Client: My starting design is a 63-residue minibinder: MSYEEVREKALKALRRLKKEYKKIGDKARYYRNVEPVIKEYLEQKGGDLDIFYEAYDEVEDED

Its target is a HAD family hydrolase: MKIFFDVDYTILGLDNSLRPGTKETFQALLDENHEIYIWSGMGERWEVVNKFELNQYVSGVYEKPTHHFHERLEELGVPFEPDFVIDDYPEVVAAFGGVWVPPYFFKRSVDKEMERIYRIACDFAATGTSEDKQYRKKGSVVPLF

Structure prediction before any mutation:
Amino acid sequence: MKIFFDVDYTILGLDNSLRPGTKETFQALLDENHEIYIWSGMGERWEVVNKFELNQYVSGVYEKPTHHFHERLEELGVPFEPDFVIDDYPEVVAAFGGVWVPPYFFKRSVDKEMERIYRIACDFAATGTSEDKQYRKKGSVVPLF
Amino acid sequence: MSYEEVREKALKALRRLKKEYKKIGDKARYYRNVEPVIKEYLEQKGGDLDIFYEAYDEVEDED
Repeated sequence: MKIFFDVDYTILGLDNSLRPGTKETFQALLDENHEIYIWSGMGERWEVVNKFELNQYVSGVYEKPTHHFHERLEELGVPFEPDFVIDDYPEVVAAFGGVWVPPYFFKRSVDKEMERIYRIACDFAATGTSEDKQYRKKGSVVPLF
Repeated sequence: MSYEEVREKALKALRRLKKEYKKIGDKARYYRNVEPVIKEYLEQKGGDLDIFYEAYDEVEDED
């Protein structure tokens, strides 16, 4: 799968710490022959790739659409549709299918969301779905409450 | 402020926030709105990240 990770509050906290287990999860996903991409509404976050030495995991770095998600991919230079997305914004997850995660704000060693993401991705790769409540099927409706 | 006063402030803020978003069924927005709560809490006298996360975890365990 081509798996896209959001940057802010997904893998990177407000204190510029990396979410626990990010590198380990990236490596585990690569070992399963997945491809990893990162994207952000803030643009191409190469400084994050360089700071945390993520080059060995990441196959591309893009700007993320913040509205009209499918229509704006080509405009932003994204060469293909994501197969699976990881984001703290449920709207992005509903558009492409993937995992919603609670936002990561500050260093928190007990945060296990990356491990949960890996399990959901494995279940989806094996069965085409997941029973985890953080999984969202592609094209699902997001409540606007 | 004492440890107990600072901790109680965090609990009250988080409980109010969770209750509000429970009424409209928007769990994701609860978590998103923790950001301004934690920022304001850390700016106050005696604000401490470990104390905040103790309160946060307590609220997570509540129905």

How does it sit?

Consultant: Every structure and binding effect here is predicted, not measured. The binder lies mostly against target loops. Its second helix supplies most contacts, running from the target's P90 and W100 to F105 and F106. Its first helix reaches target F145, and its third meets F106 and R108. Each round mutates the reference, meaning the best design so far.

Client: What happens with I24→V/Y31→D?

Consultant: I24 rests on target F145, and Y31 on W100, P102 and P103. The variant ranks far worse, with no reliable pose. Trading an aromatic ring for a charge probably suits that nonpolar patch poorly.

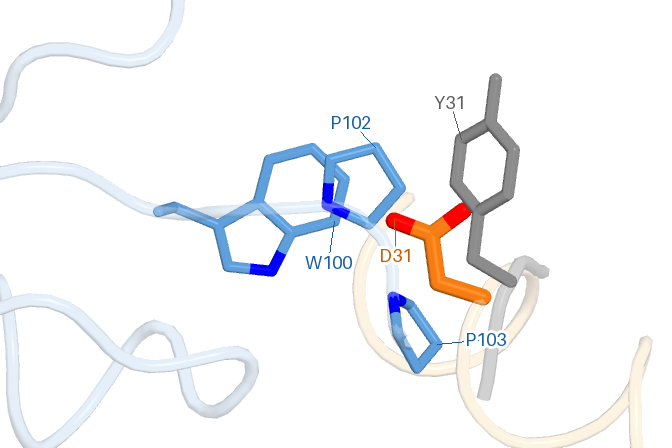
Y31→D on the reference pose, with the old side chain gray, the new orange, and target W100, P102 and P103 blue. Dashes in these pictures mark polar contacts in a single prediction; the text follows the consensus of the predictions, so the two can differ.

Client: And R29→F/E35→I?

Consultant: R29 grazes target F145, while E35 hydrogen-bonds to Y9 and lies against L14 and F105. The pair is predicted to impair binding severely, leaving the placement uncertain. Isoleucine cannot make that hydrogen bond, which may contribute.

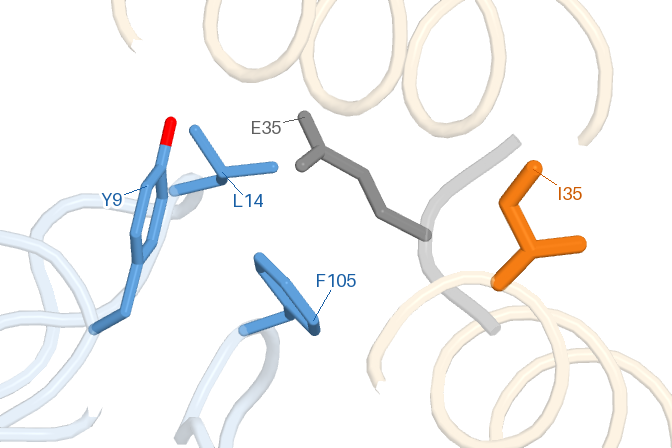
E35→I beside target Y9, L14 and F105.

Client: What about Y31→I/E35→I/Y53→I/D57→S?

Consultant: Y31 covers the target's W100 patch, E35 bonds to its Y9, Y53 leans on its R108, and D57 salt-bridges that arginine. The variant greatly underperforms in silico and finds no dependable pose, perhaps because both helices lose contacts together.

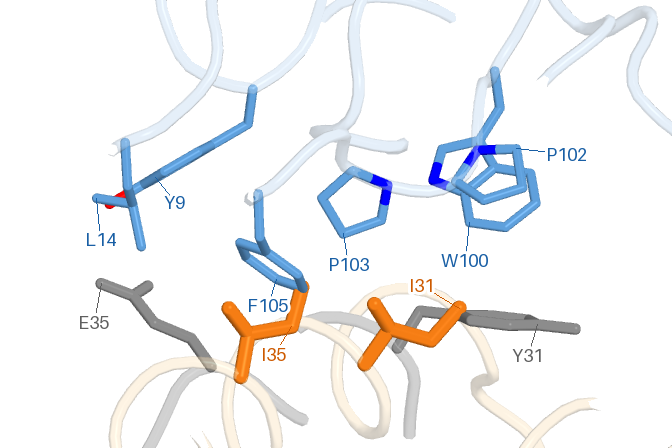
Y31→I/E35→I on the reference pose, with target Y9, L14, W100, P102, P103 and F105.

Client: How does E35→M/I38→V fare?

Consultant: E35 bonds to target Y9, and I38 touches F106. This is predicted to destabilize the complex greatly, and no clear pose emerges. The missing carboxylate and valine's shorter reach could both matter.

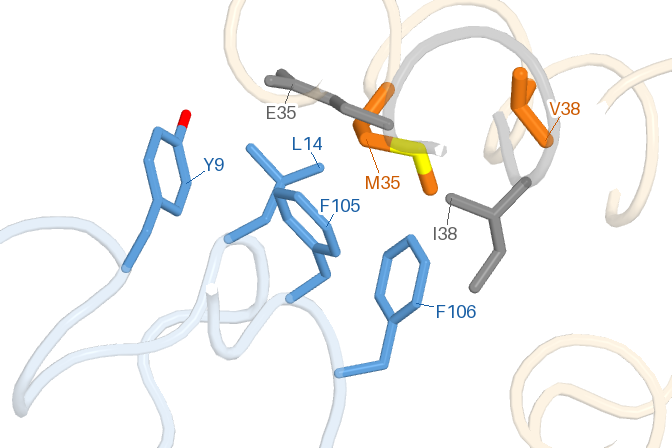
E35→M/I38→V near target Y9, L14, F105 and F106.

Client: And L42→F/Y53→F?

Consultant: L42 meets target F106, and Y53 meets R108. The variant ranks worse. Its pose is too uncertain to say whether added bulk or the lost hydroxyl is responsible.

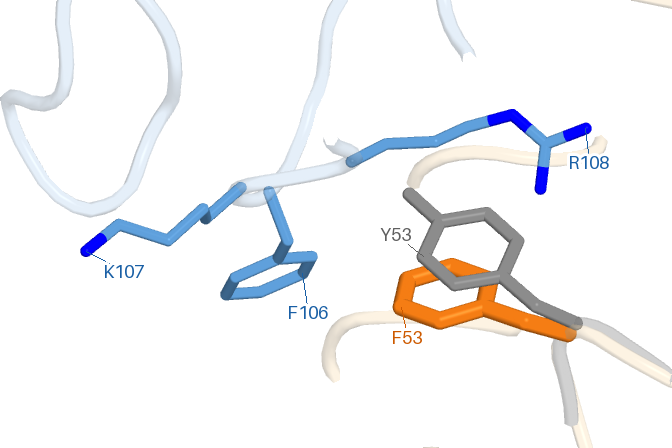
Y53→F on the reference pose, with target F106, K107 and R108.

Client: What does I24→A/E35→L do?

Consultant: I24 contacts target F145, and E35 contacts Y9, L14 and F105. The pair is predicted to be strongly deleterious, with no settled placement. Every nonpolar replacement of E35 so far accompanies a large loss, suggesting a need for polarity, though none comes alone.

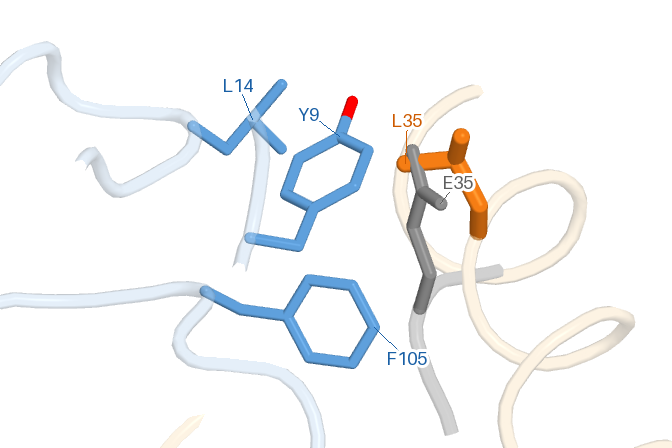
E35→L next to target Y9, L14 and F105.

Client: What of R32→M/K39→M/L49→Y/Y53→F?

Consultant: R32 lies on target Y89 and salt-bridges E91, K39 grazes L14, L49 touches F106, and Y53 touches R108. The set underperforms in silico. M32 now contacts target Y89 and P90, M39 meets L14, and F53 meets F106, but binder positions 38, 42 and 49 leave F106. The new packing may not repay those losses and the broken salt bridge.

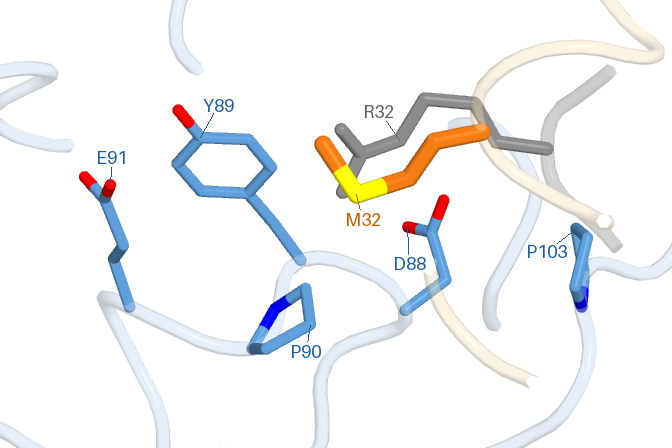
R32→M among target D88, Y89, P90, E91 and P103.

Client: And Y31→W/R32→I?

Consultant: Y31 sits on target W100, P102 and P103, while R32 engages Y89 and E91. This ranks far worse and cannot be placed reliably. Tryptophan may be too large for the patch, and isoleucine cannot pair with the target's glutamate.

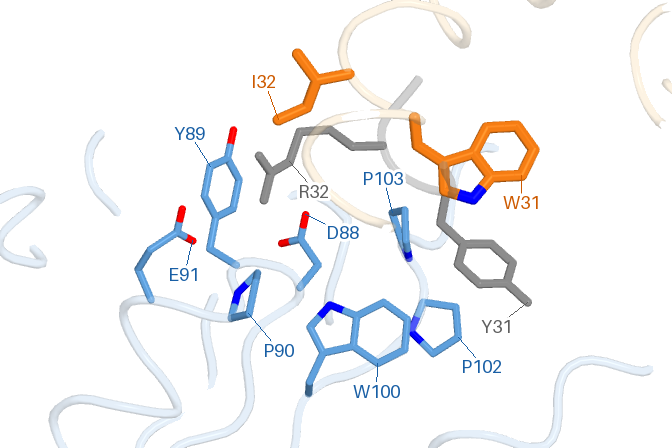
Y31→W/R32→I on the reference pose, with target Y89, E91, W100, P102 and P103.

Client: How about I38→L/D57→Q?

Consultant: I38 rests against target F106, and D57 pairs with R108. These mutations are predicted to impair binding sharply. The pose is unresolved, so the lost charge pair is only a possible cause.

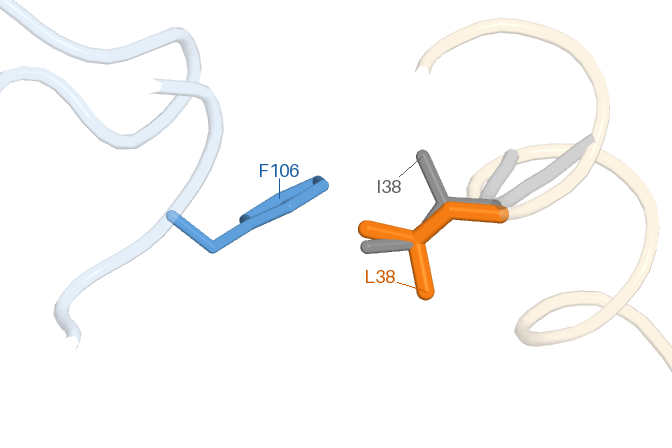
I38→L on the reference pose, beside target F106.

Client: What happens with F52→L/Y53→A/D57→F/E60→M?

Consultant: All lie in the third helix. Y53 and D57 engage target R108, while F52 and E60 make no lasting contact. The variant outperforms the start in silico and becomes the reference.

The binder shifts. A53 meets target F106, F57 lies against F106 and R108, and L52 and M60 brush F106 and R108 respectively. Binder K27 gains target W100 and I38 gains F105, while L42 and L49 leave F106. A small residue at 53 may let the helix approach as the new ring replaces the salt bridge with packing, but no mutation can be credited alone.

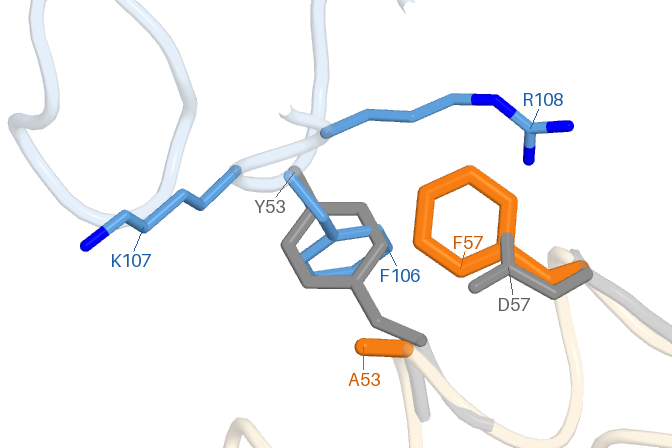
Y53→A/D57→F with the old binder laid onto the new pose, near target F106, K107 and R108.

Client: From that reference, what does A28→M/R29→V/R32→V/E35→W do?

Consultant: A28 nestles against target P90 and W100, R32 engages Y89 and E91, and E35 meets Y9 and F105. R29 has no stable partner. The set is predicted to destabilize the complex severely, leaving no trustworthy pose. Crowding and lost polar contacts are both plausible.

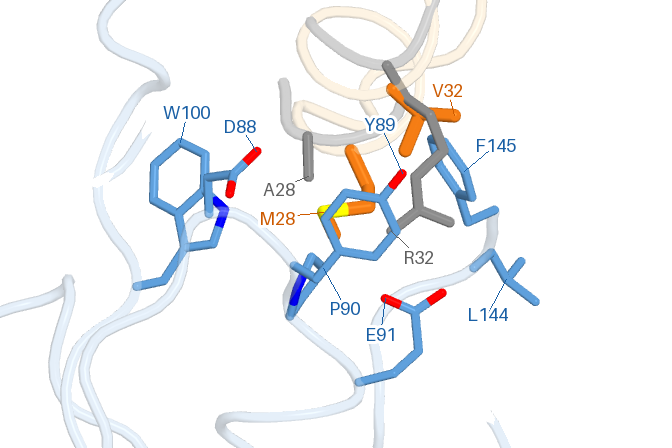
A28→M/R32→V on the reference pose, with target Y89, P90, E91 and W100.

Client: And A28→V/R29→G/I38→L/G47→I?

Consultant: A28 touches target P90 and W100, and I38 touches F105 and F106. Neither R29 nor the loop residue G47 holds the target. This ranks worse. V28 keeps its partners and L38 adds target L14, so the contacts don't explain it. Putting glycine into a helix and removing it from a loop might strain the binder's fold.

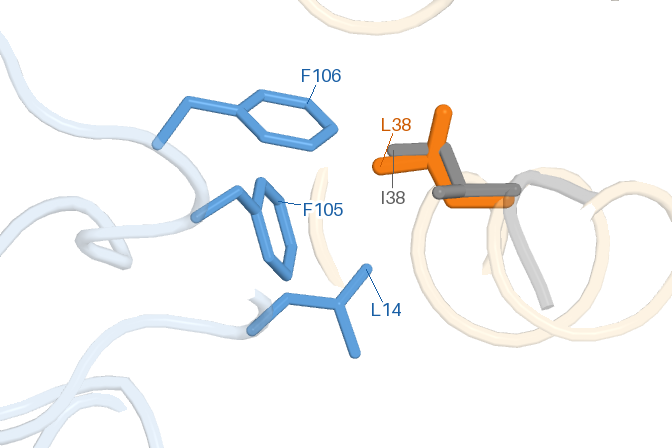
I38→L among target L14, F105 and F106.

Client: What about V34→I/L52→Y?

Consultant: V34 lies on target F105, and L52 skims F106. The pair underperforms badly in silico, with an uncertain placement. Both side chains grow, perhaps beyond the room around those rings.

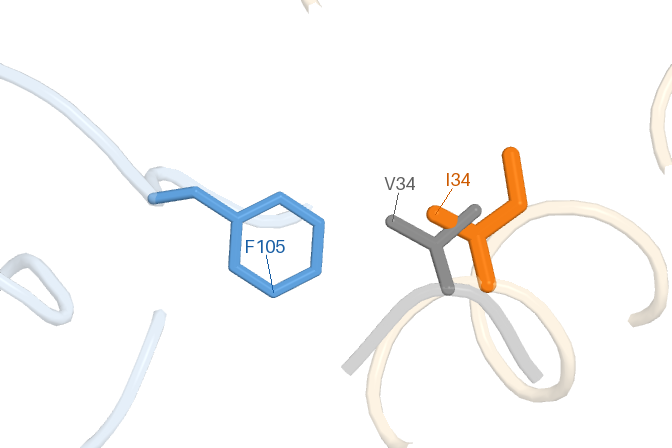
V34→I beside target F105.

Client: How does R29→L/Y31→I/L49→R/F57→W fare?

Consultant: R29 lacks a steady partner, Y31 covers the target's W100 patch, L49 now meets its D15, and F57 its F106 and R108. The set is predicted to be highly deleterious and yields no clear pose. Losing Y31 is a suspect, since all its replacements accompany large losses.

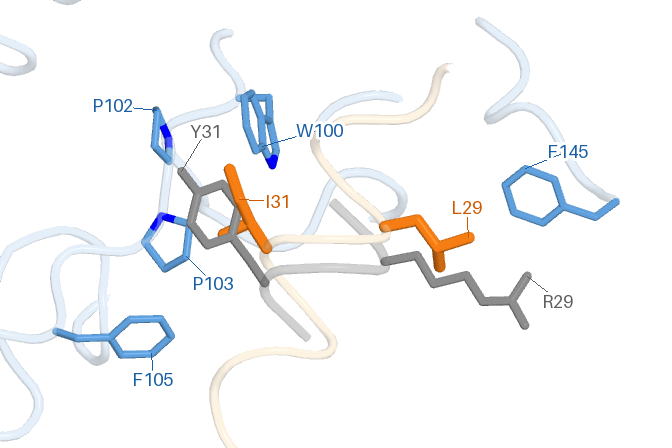
Y31→I/R29→L with target W100, P102, P103, F105 and F145.

Client: And V34→E/L49→V/A53→G/D61→A?

Consultant: V34 contacts target F105, L49 contacts D15, A53 contacts F106, and D61 grazes R108. The variant ranks far worse, its pose undetermined. A charge against F105 could be costly, and glycine may loosen the third helix.

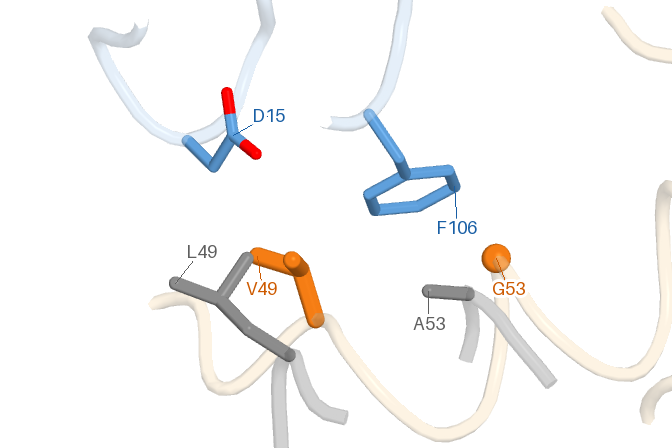
L49→V/A53→G on the reference pose, with target D15 and F106.

Client: What of D26→L/R29→K/K39→R/F57→M?

Consultant: In this reference, the loop residue D26 touches target L144, K39 hydrogen-bonds to Y9 and lies on L14, and F57 covers F106 and R108. R29 has no regular contact. The mutations are predicted to impair binding greatly. With no dependable pose, the missing ring at 57 is just one candidate.

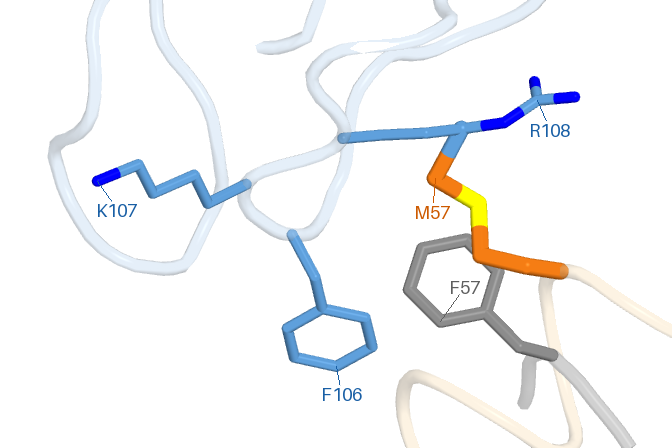
F57→M near target F106, K107 and R108.

Client: And I38→L/K39→E?

Consultant: I38 lies on target F105 and F106, while K39 engages Y9 and L14. The pair is predicted to improve binding and becomes the reference.

L38 keeps both rings, E39 hydrogen-bonds to target Y9, and L42 picks up L14. Binder E35 moves its hydrogen bond from target Y9 to Y89, though it nears the like-charged D88. Since I38→L also appears in losing variants, K39→E may drive the gain, but no round isolates it.

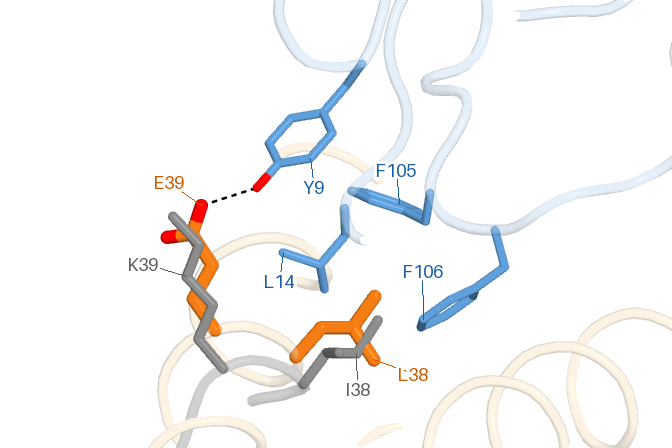
I38→L/K39→E with target Y9, L14, F105 and F106.

Client: Which design is best overall?

Consultant: This one, carrying I38→L/K39→E/F52→L/Y53→A/D57→F/E60→M. It ranks far better than the start, with a confidently predicted interface: MSYEEVREKALKALRRLKKEYKKIGDKARYYRNVEPVLEEYLEQKGGDLDILAEAYFEVMDED

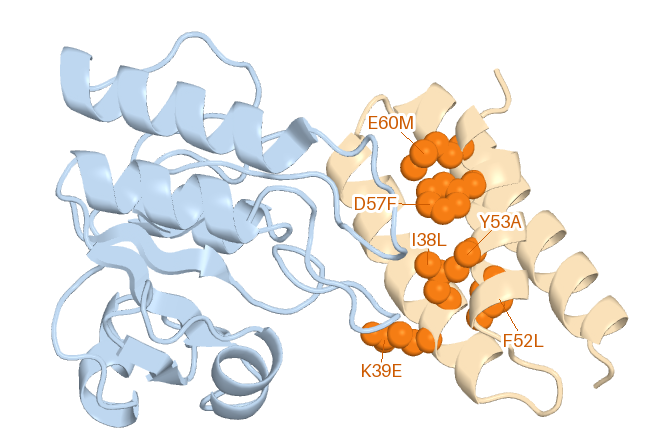
The final complex, with the target pale blue, the binder pale orange, and side chains that differ from the start as orange spheres.

Client: So what does this target want?

Consultant: The predictions favor nonpolar packing around target F105 and F106, supplied by binder V34, L38, L52, a small A53, and aromatic Y56 and F57, the last also reaching R108. They favor tyrosine at 31 on target W100, P102 and P103, and alanine at 28 against P90. The preferred polar contacts are arginine at 32 for target E91, and glutamates at 35 and 39 for Y89 and Y9.

They disfavor replacing Y31, making 32 or 35 nonpolar, enlarging 28 or 34, and putting glycine into helices. Because the mutations always come in groups, each preference is an inference.